# Minibinder design review: a NUDIX hydrolase

The target is a NUDIX hydrolase from Actinomycetota.

Target sequence: MDKDRWIVHGERPVYETEWVKVGLADISQPSGERFEHHTVWFPPVAMAIVFNDTADHVLMAWRHRFAPNIWSWEVPGGIIDGDESPEETVVREIEEETGYRPRSIEPLITFEPAVGMLRNPNHLFVVRGVEQVADPTEQNEGTFQWMPFRDVPDLIRAGQVGNSGALIGLLHVLALGGK

Starting binder: GDEEIEELLEDLIARLDREEAIAQAILDRAMETGEITPEEINTIINGAEAKTVKEVAQEILEEFRS

The two are predicted to dock like this:
């Protein structure tokens, strides 16, 4: 409803790099009060739930992330570069990290991880089947491996899926089949 | 089966709800005192993310049950 709508009059940068943008948005809340509110932007990301040909395994890697200082199971993906579409990013990241090329790829869900303060679109896809087109070359981070899909609920219960995009994507395919 | 997926979603939603509540308590205290640590800032950010993940998980659960 229009009376419940927040109004953004403008935004000024406070700190800006190619990796993070912090700003102050000049806003009016629905009550009419006007003030500045912090905003944060991170580069958009794309990632995929990748099934093998028989759909009984999903591609995952056990990786450490320095900022939260955690180990967690991750799915393939990365930052959307330049003019790439989210789908192009996922295909590129899968091929670079694993040597696999998706046989099919479909959009799953797009969401914002922290809608009240953060602009960081997460684009999720489902890949059903892969073809090996090159040898795996990435050895510096945890290697992707085929995880039995039936084991994924236990990984989630154990708190071992730390990334919100991976978590939401896995839940979506578990509950709804990726539709 | 279906009961396992439903229980997984319900347990996750409850866990995220608690995480959101912890973050809210820290935010409320910080607003009263005017003081906050970097560790507390991280917790507040995690709580905002937990709220979003909880809401999406609730939508998934609702559709699963329909």
């Amino acid at each position: 409803m229009d009376k419940d709508r927040w109004i953004v009059h403008g935004e000024r940068p406070v700190y800006e790099t190619e990796w993070v943008k912090v700003g102050l948005a000049d806003i009016s809340q629905p009550s009419g009060e006007r003030f500045e509110h912090h905003t944060v932007w991170f580069p958009p990301v794309a990632m995929a739930i990748v099934f093998n040909d028989t759909a009984d395994h999903v591609l995952m890697a056990w990786r450490h992330r320095f900022a939260p200082n955690i180990w967690s199971w991750e799915v393939p993906g990365g930052i959307i570069d330049g003019d790439e579409s989210p789908e192009e990013t996922v295909v590129r990241e899968i091929e670079e990290e694993t040597g696999y090329r998706p046989r099919s790829i479909e959009p799953l869900i797009t969401f914002e991880p922290a809608v009240g303060m953060l602009r960081n679109p997460n684009h999720l896809f489902v890949v059903r089947g892969v073809e090996q087109v090159a040898d795996p070359t990435e050895q510096n981070e945890g290697t992707f491996q085929w995880m039995p899909f039936r084991d994924v609920p236990d990984l989630i219960r154990a708190g071992q899926v730390g990334n919100s995009g991976a978590l939401i994507g896995l839940l979506h395919v578990l509950a709804l089949g990726g539709k | 089966g279906d009961e396992e997926i439903e229980e997984l979603l319900e347990d996750l939603i409850a866990r995220l709800d608690r995480e959101e509540a912890i973050a809210q308590a820290i935010l409320d205290r910080a607003m009263e005192t005017g003081e906050i640590t970097p560790e507390e800032i991280n917790t507040i950010i995690n709580g905002a993310e937990a709220k979003t993940v909880k809401e999406v998980a609730q939508e998934i659960l609702e559709e699963f049950r329909s």

Every structure and binding outcome here comes from a computed prediction, not a measurement.

## Step 1: p.Ala57Leu

Predicted binding with p.Ala57Leu improves. Ala57, on the binder's second helix, makes no steady target contact, whereas leucine reaches target Leu171 and probably fills a hydrophobic gap. Binder Leu12 trades target Leu167 for Ile156, and binder Ile60 lets go of Leu171. The mutation enters the parent sequence, the best design so far.

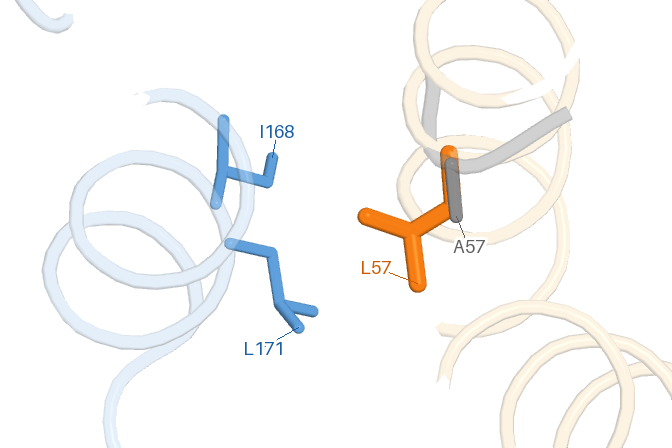
p.Ala57Leu, with the old side chain in gray, the new one in orange, and target Ile168 and Leu171 in blue. Only one of the repeated predictions is pictured each time, with dashes for its possible hydrogen bonds; some don't hold up in repeat predictions, and the text doesn't count them.

## Step 2: p.Ile60Gln

Following p.Ile60Gln, the complex is predicted to be far less stable. Binder Ile60, on the second helix, rests against target His172 and Leu176. The variant cannot be placed reliably, so its contacts are unknown, but the site may need a compact hydrophobic side chain. Ile60 stays.

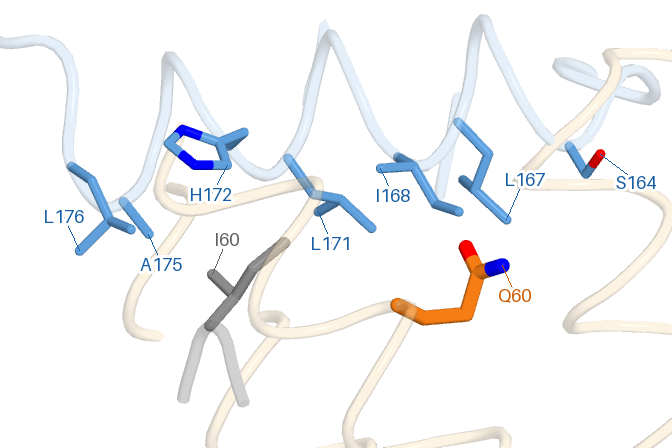
p.Ile60Gln laid onto the parent's pose, near target residues including Ile168, Leu171, His172 and Leu176.

## Step 3: p.Ile41Leu

The binder bearing p.Ile41Leu is expected to stick to the target about as well as the parent sequence. Neither side chain at this second-helix position holds a contact with the target, which may explain the indifference. The mutation is not kept.

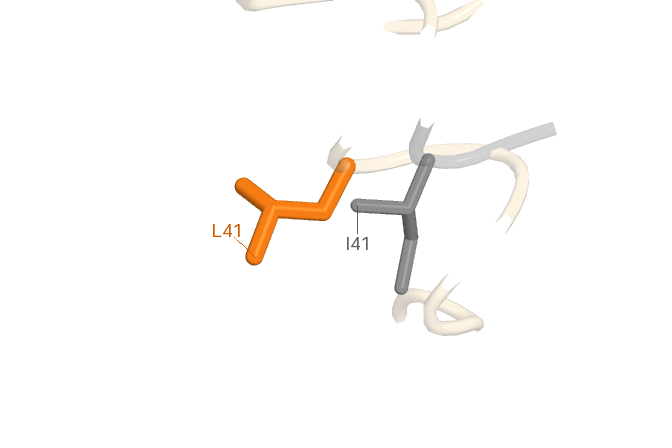
p.Ile41Leu, with no target residue near enough to draw.

## Step 4: p.Glu63Tyr

Where p.Glu63Tyr is made, predicted affinity falls sharply. Binder Glu63, late in the second helix, lies against target Leu176. No dependable pose emerges for the variant; possibly this position suits a flexible, charged side chain better than a ring. The parent sequence stands.

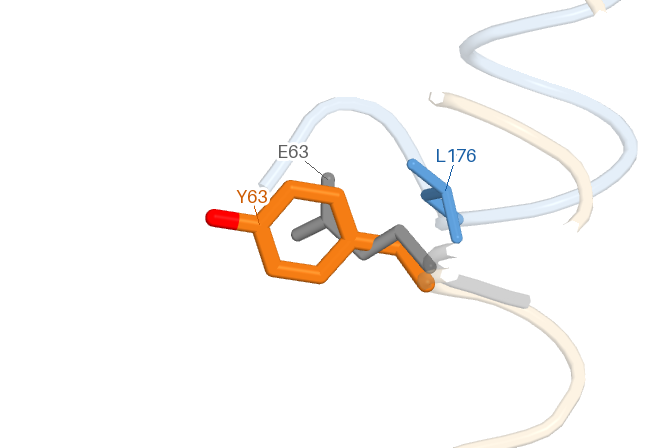
p.Glu63Tyr beside target Leu176.

## Step 5: p.Ile5Tyr

Modelled binding with p.Ile5Tyr worsens greatly. Ile5, on the binder's first helix, nestles against target Leu174 and Ala175. The variant's placement is uncertain, so it is only an inference that tyrosine cannot reproduce isoleucine's close fit. Ile5 is retained.

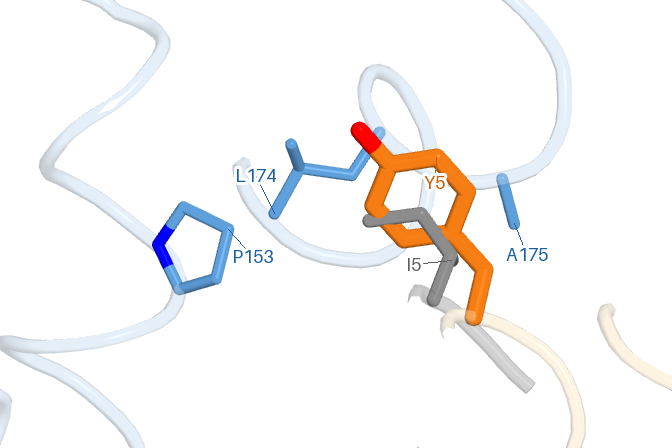
p.Ile5Tyr with target Pro153, Leu174 and Ala175.

## Step 6: p.Thr52Ser

Following p.Thr52Ser, the modelled complex is more stable. Binder Thr52, on the second helix, touches Pro113 in a target loop and hydrogen-bonds to its backbone. Serine keeps both interactions and adds a hydrogen bond to the backbone of target Val115. Shedding the methyl group may let the hydroxyl settle better into the loop. Ser52 joins the parent sequence.

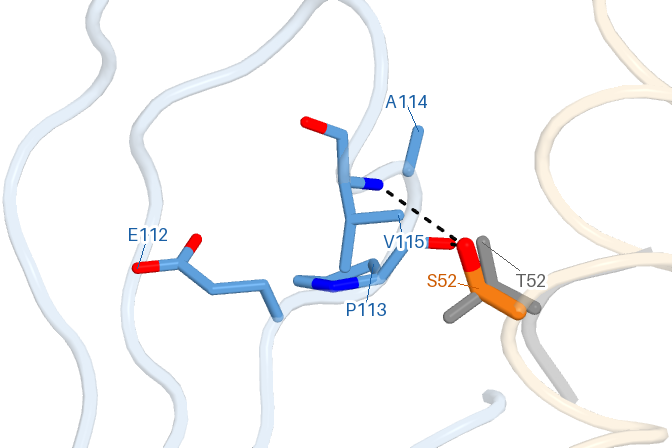
p.Thr52Ser beside target Glu112, Pro113, Ala114 and Val115.

## Step 7: p.Ile26Val

The binder bearing p.Ile26Val is predicted to hold the target about as well as the parent sequence. This first-helix position has no stable target contact before or after, so the shorter side chain presumably costs the interface little. Ile26 remains.

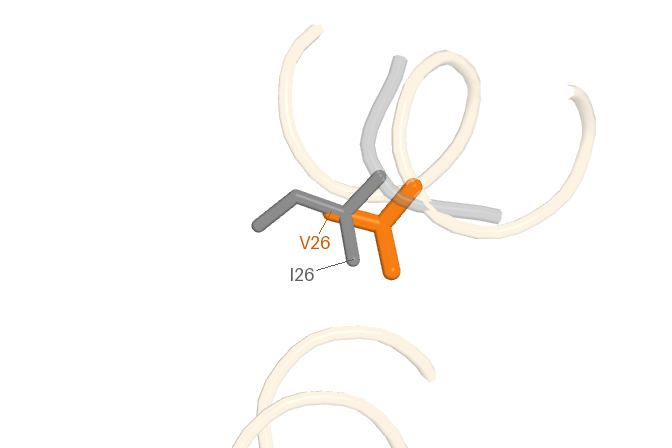
p.Ile26Val, with no target residue within drawing range.

## Step 8: p.Leu12Gln

Where p.Leu12Gln is made, computed affinity climbs. On the binder's first helix, glutamine meets target Ile156 and Leu171 just as leucine does. Elsewhere, binder Glu49 gains packing against target Pro113, and binder Leu57 against target Ile168. Glutamine's methylene groups can still cover hydrophobic surface, and the benefit may come from better seating of the second helix. Gln12 is carried forward.

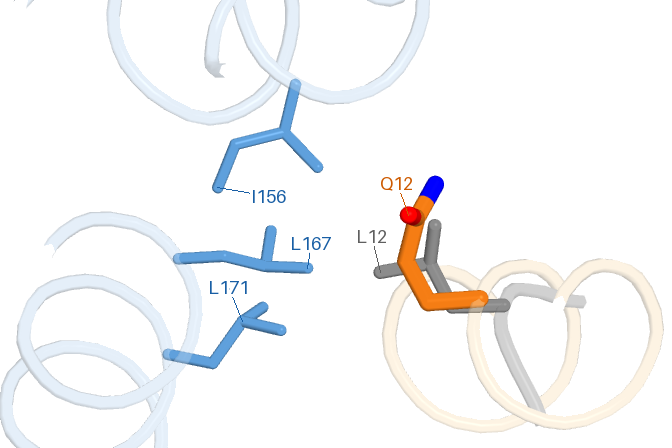
p.Leu12Gln with target Ile156, Leu167 and Leu171.

## Step 9: p.Phe64Ile

Predicted binding with p.Phe64Ile worsens. Binder Phe64, near the end of the second helix, leans on target Ala175. Isoleucine touches both Ala175 and Leu176, but binder Gln12 loses target Leu171. That loss, or the missing aromatic surface, may outweigh the added contact. Phe64 stays.

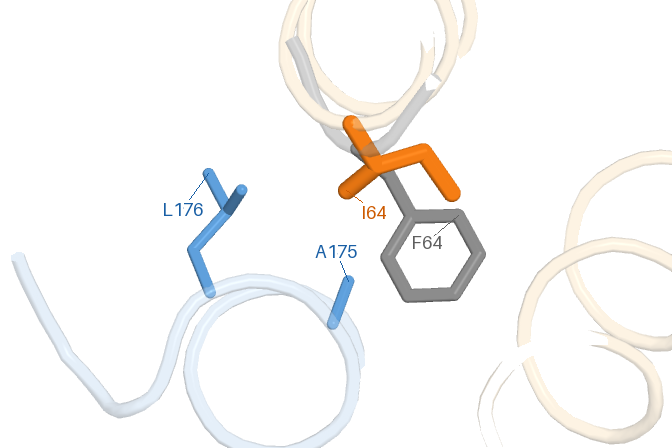
p.Phe64Ile beside target Ala175 and Leu176.

## Step 10: p.Ile5Leu

Following p.Ile5Leu, the complex is computed to be less stable. Leucine still contacts target Leu174 and Ala175, yet binder Glu4 loses its salt bridge to target Arg157, and binder Gln12 parts from target Leu171. Moving the side chain's branch point may subtly unsettle the first helix. The mutation is dropped.

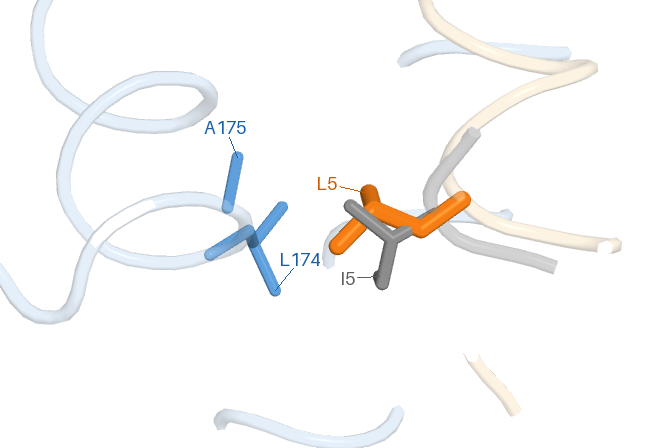
p.Ile5Leu against target Leu174 and Ala175.

## Step 11: p.Leu8Tyr

The binder bearing p.Leu8Tyr is expected to stick far less well than the parent sequence. Leu8, on the binder's first helix, sits among target Pro153, Ile156, Arg157 and Leu171. The variant yields no trustworthy arrangement on the target, perhaps because this pocket is too tight for a phenol ring. Leu8 is retained.

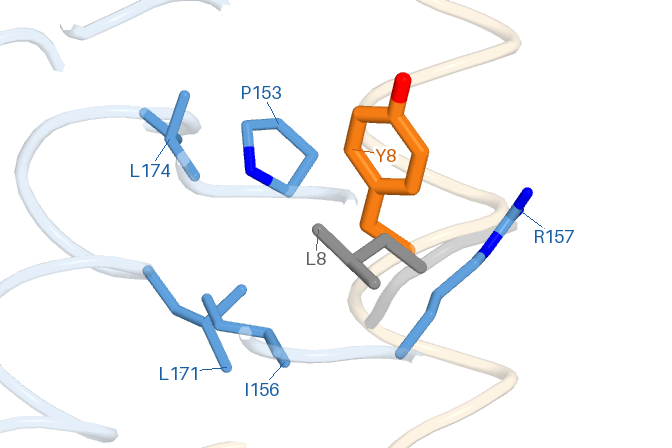
p.Leu8Tyr among target Pro153, Ile156, Arg157, Leu171 and Leu174.

## Step 12: p.Ile5Asn

Where p.Ile5Asn is made, predicted affinity declines. Asparagine keeps the contacts with target Leu174 and Ala175 and adds a hydrogen bond to the Leu174 backbone. That bond apparently does not repay the loss of isoleucine's shape and hydrophobic surface. The parent sequence is unchanged.

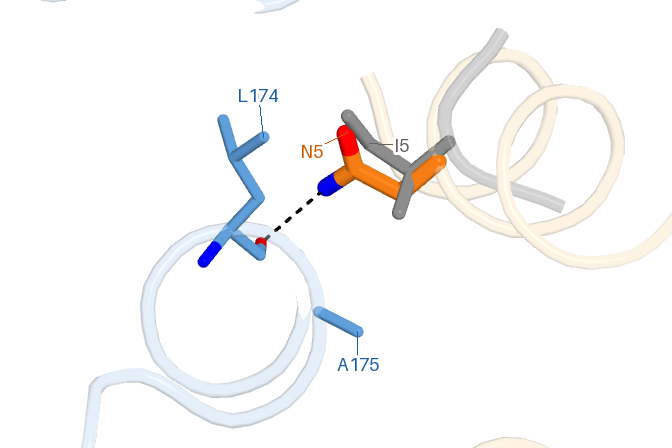
p.Ile5Asn next to target Leu174 and Ala175.

## Step 13: p.Ser52Tyr

Computed binding with p.Ser52Tyr worsens. Tyrosine lies against target Pro113 and Val115 but gives up serine's hydrogen bonds to their backbone. Its hydroxyl probably sits too far from the binder's helix to serve the same role. Ser52 remains.

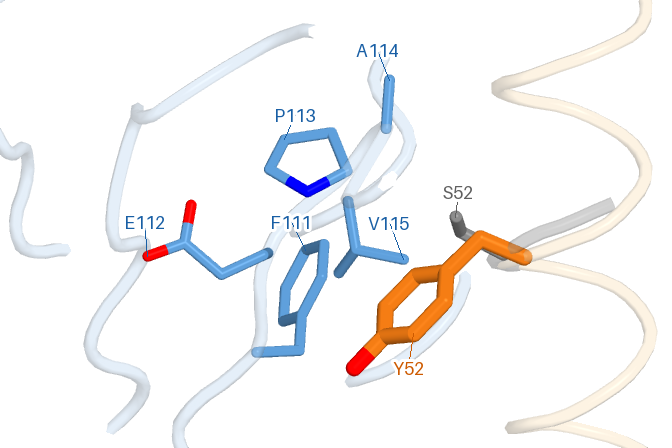
p.Ser52Tyr along target Phe111 through Val115.

## Step 14: p.Leu57Phe

Following p.Leu57Phe, the predicted complex is less stable. Phenylalanine keeps target Ile168 and Leu171 and adds Leu167, while binder Val53 gains target Ser164. However, binder Gln12 loses target Ile156 and Leu171, and binder Glu4 comes near the like-charged target Asp154. The ring may overfill the space at the first helix's expense. Leu57 stays.

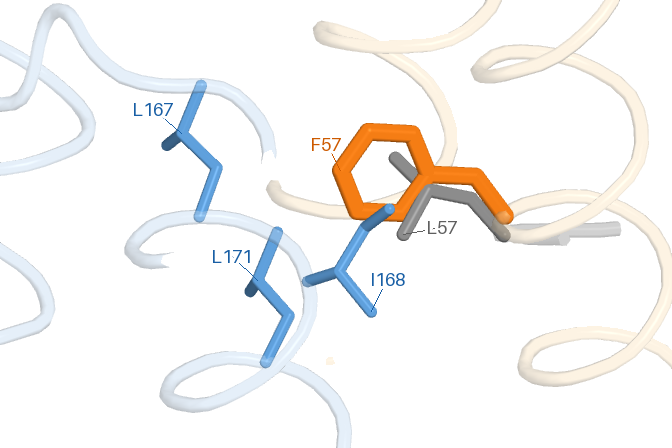
p.Leu57Phe with target Leu167, Ile168 and Leu171.

## Step 15: p.Ile60Trp

The binder bearing p.Ile60Trp is predicted to grip the target far more weakly than the parent sequence. Tryptophan retains target His172 and Leu176 and also reaches Ile109 and Ile168, but the binder shifts position and its Leu57 comes off Ile168. The bulky indole seems to disturb a fit that compact isoleucine allows. The mutation is discarded.

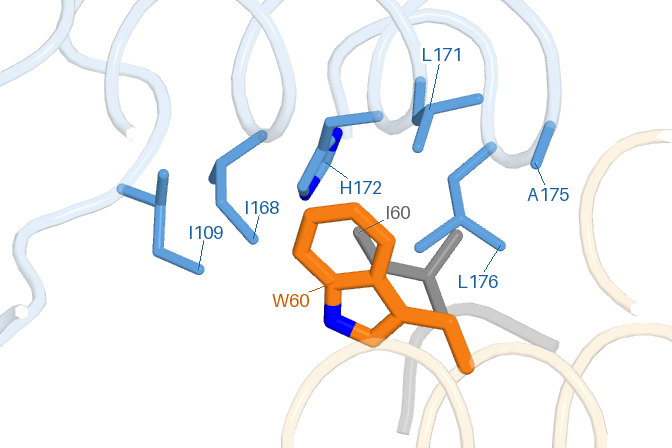
p.Ile60Trp among target residues including Ile109, Ile168, His172 and Leu176.

## Step 16: p.Glu63Pro

Where p.Glu63Pro is made, modelled affinity drops steeply. Proline touches target Leu176 as glutamate does, so the contacts do not explain the result. It removes a charge and lacks the backbone amide hydrogen used in helical bonding, either of which could matter. Glu63 is retained.

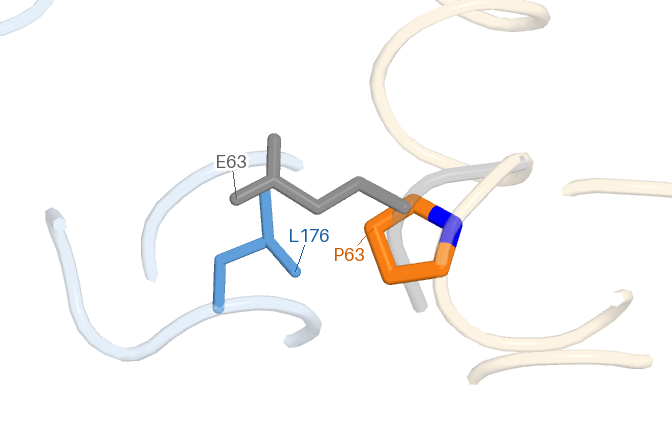
p.Glu63Pro next to target Leu176.

## Step 17: p.Glu63Phe

Predicted binding with p.Glu63Phe worsens. Phenylalanine preserves the contact with target Leu176, which binder Phe64 now also reaches, but the distant salt bridge between binder Glu4 and target Arg157 breaks. Accommodating a ring here may slightly alter how the whole binder sits. The parent sequence stands.

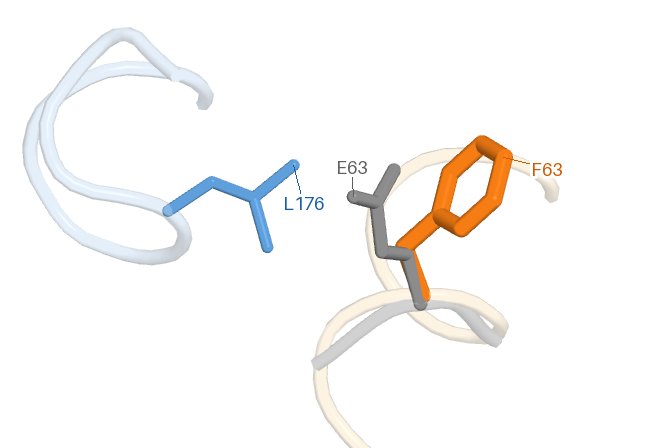
p.Glu63Phe against target Leu176.

## The design with p.Leu12Gln, p.Thr52Ser and p.Ala57Leu

The best design is the parent sequence reached at step 8. It is predicted to bind far better than the starting binder, and its interface is modelled with confidence.

Final binder: GDEEIEELLEDQIARLDREEAIAQAILDRAMETGEITPEEINTIINGAEAKSVKEVLQEILEEFRS

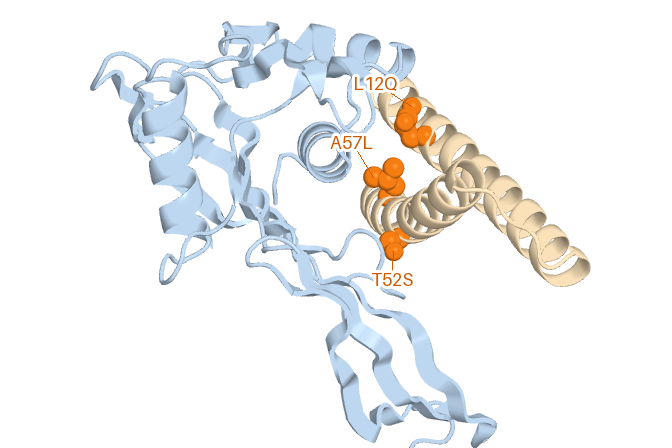
The final complex, with the target in pale blue, the binder in pale orange, and binder Gln12, Ser52 and Leu57 as orange spheres.

## What this target wants from a binder

The predictions favor closely fitted aliphatic side chains over the target's helical surface around Ile168 and Leu171. On the binder's first helix, Ile5 meets target Leu174 and Ala175, Leu8 sits among Pro153, Ile156, Arg157 and Leu171, and Leu9 also covers Leu171. On the second helix, binder Val53, Val56 and Leu57 gather on target Ile168, with Leu57 extending to Leu171, while binder Ile60 meets target His172 and Leu176. Binder Phe64, on target Ala175, is an aromatic exception, preferred to isoleucine.

Polar side chains are favored at particular sites. Binder position 52 does best with serine, whose small hydroxyl-bearing side chain suits the backbone of target Pro113 and Val115. Binder Glu49 hydrogen-bonds to target Ser164, and binder Glu4 pairs with target Arg157, though neither is tested by mutation. Glutamine is preferred to leucine at binder position 12, and glutamate to every replacement tried at 63.

The predictions disfavor the aromatic replacements tried at binder positions 5, 8, 52, 57, 60 and 63, as well as leucine or asparagine at 5, glutamine at 60 and proline at 63. Conservative changes at 26 and 41, away from the interface, make little difference. An added local contact is not enough by itself: the favored designs keep both helices seated on the target.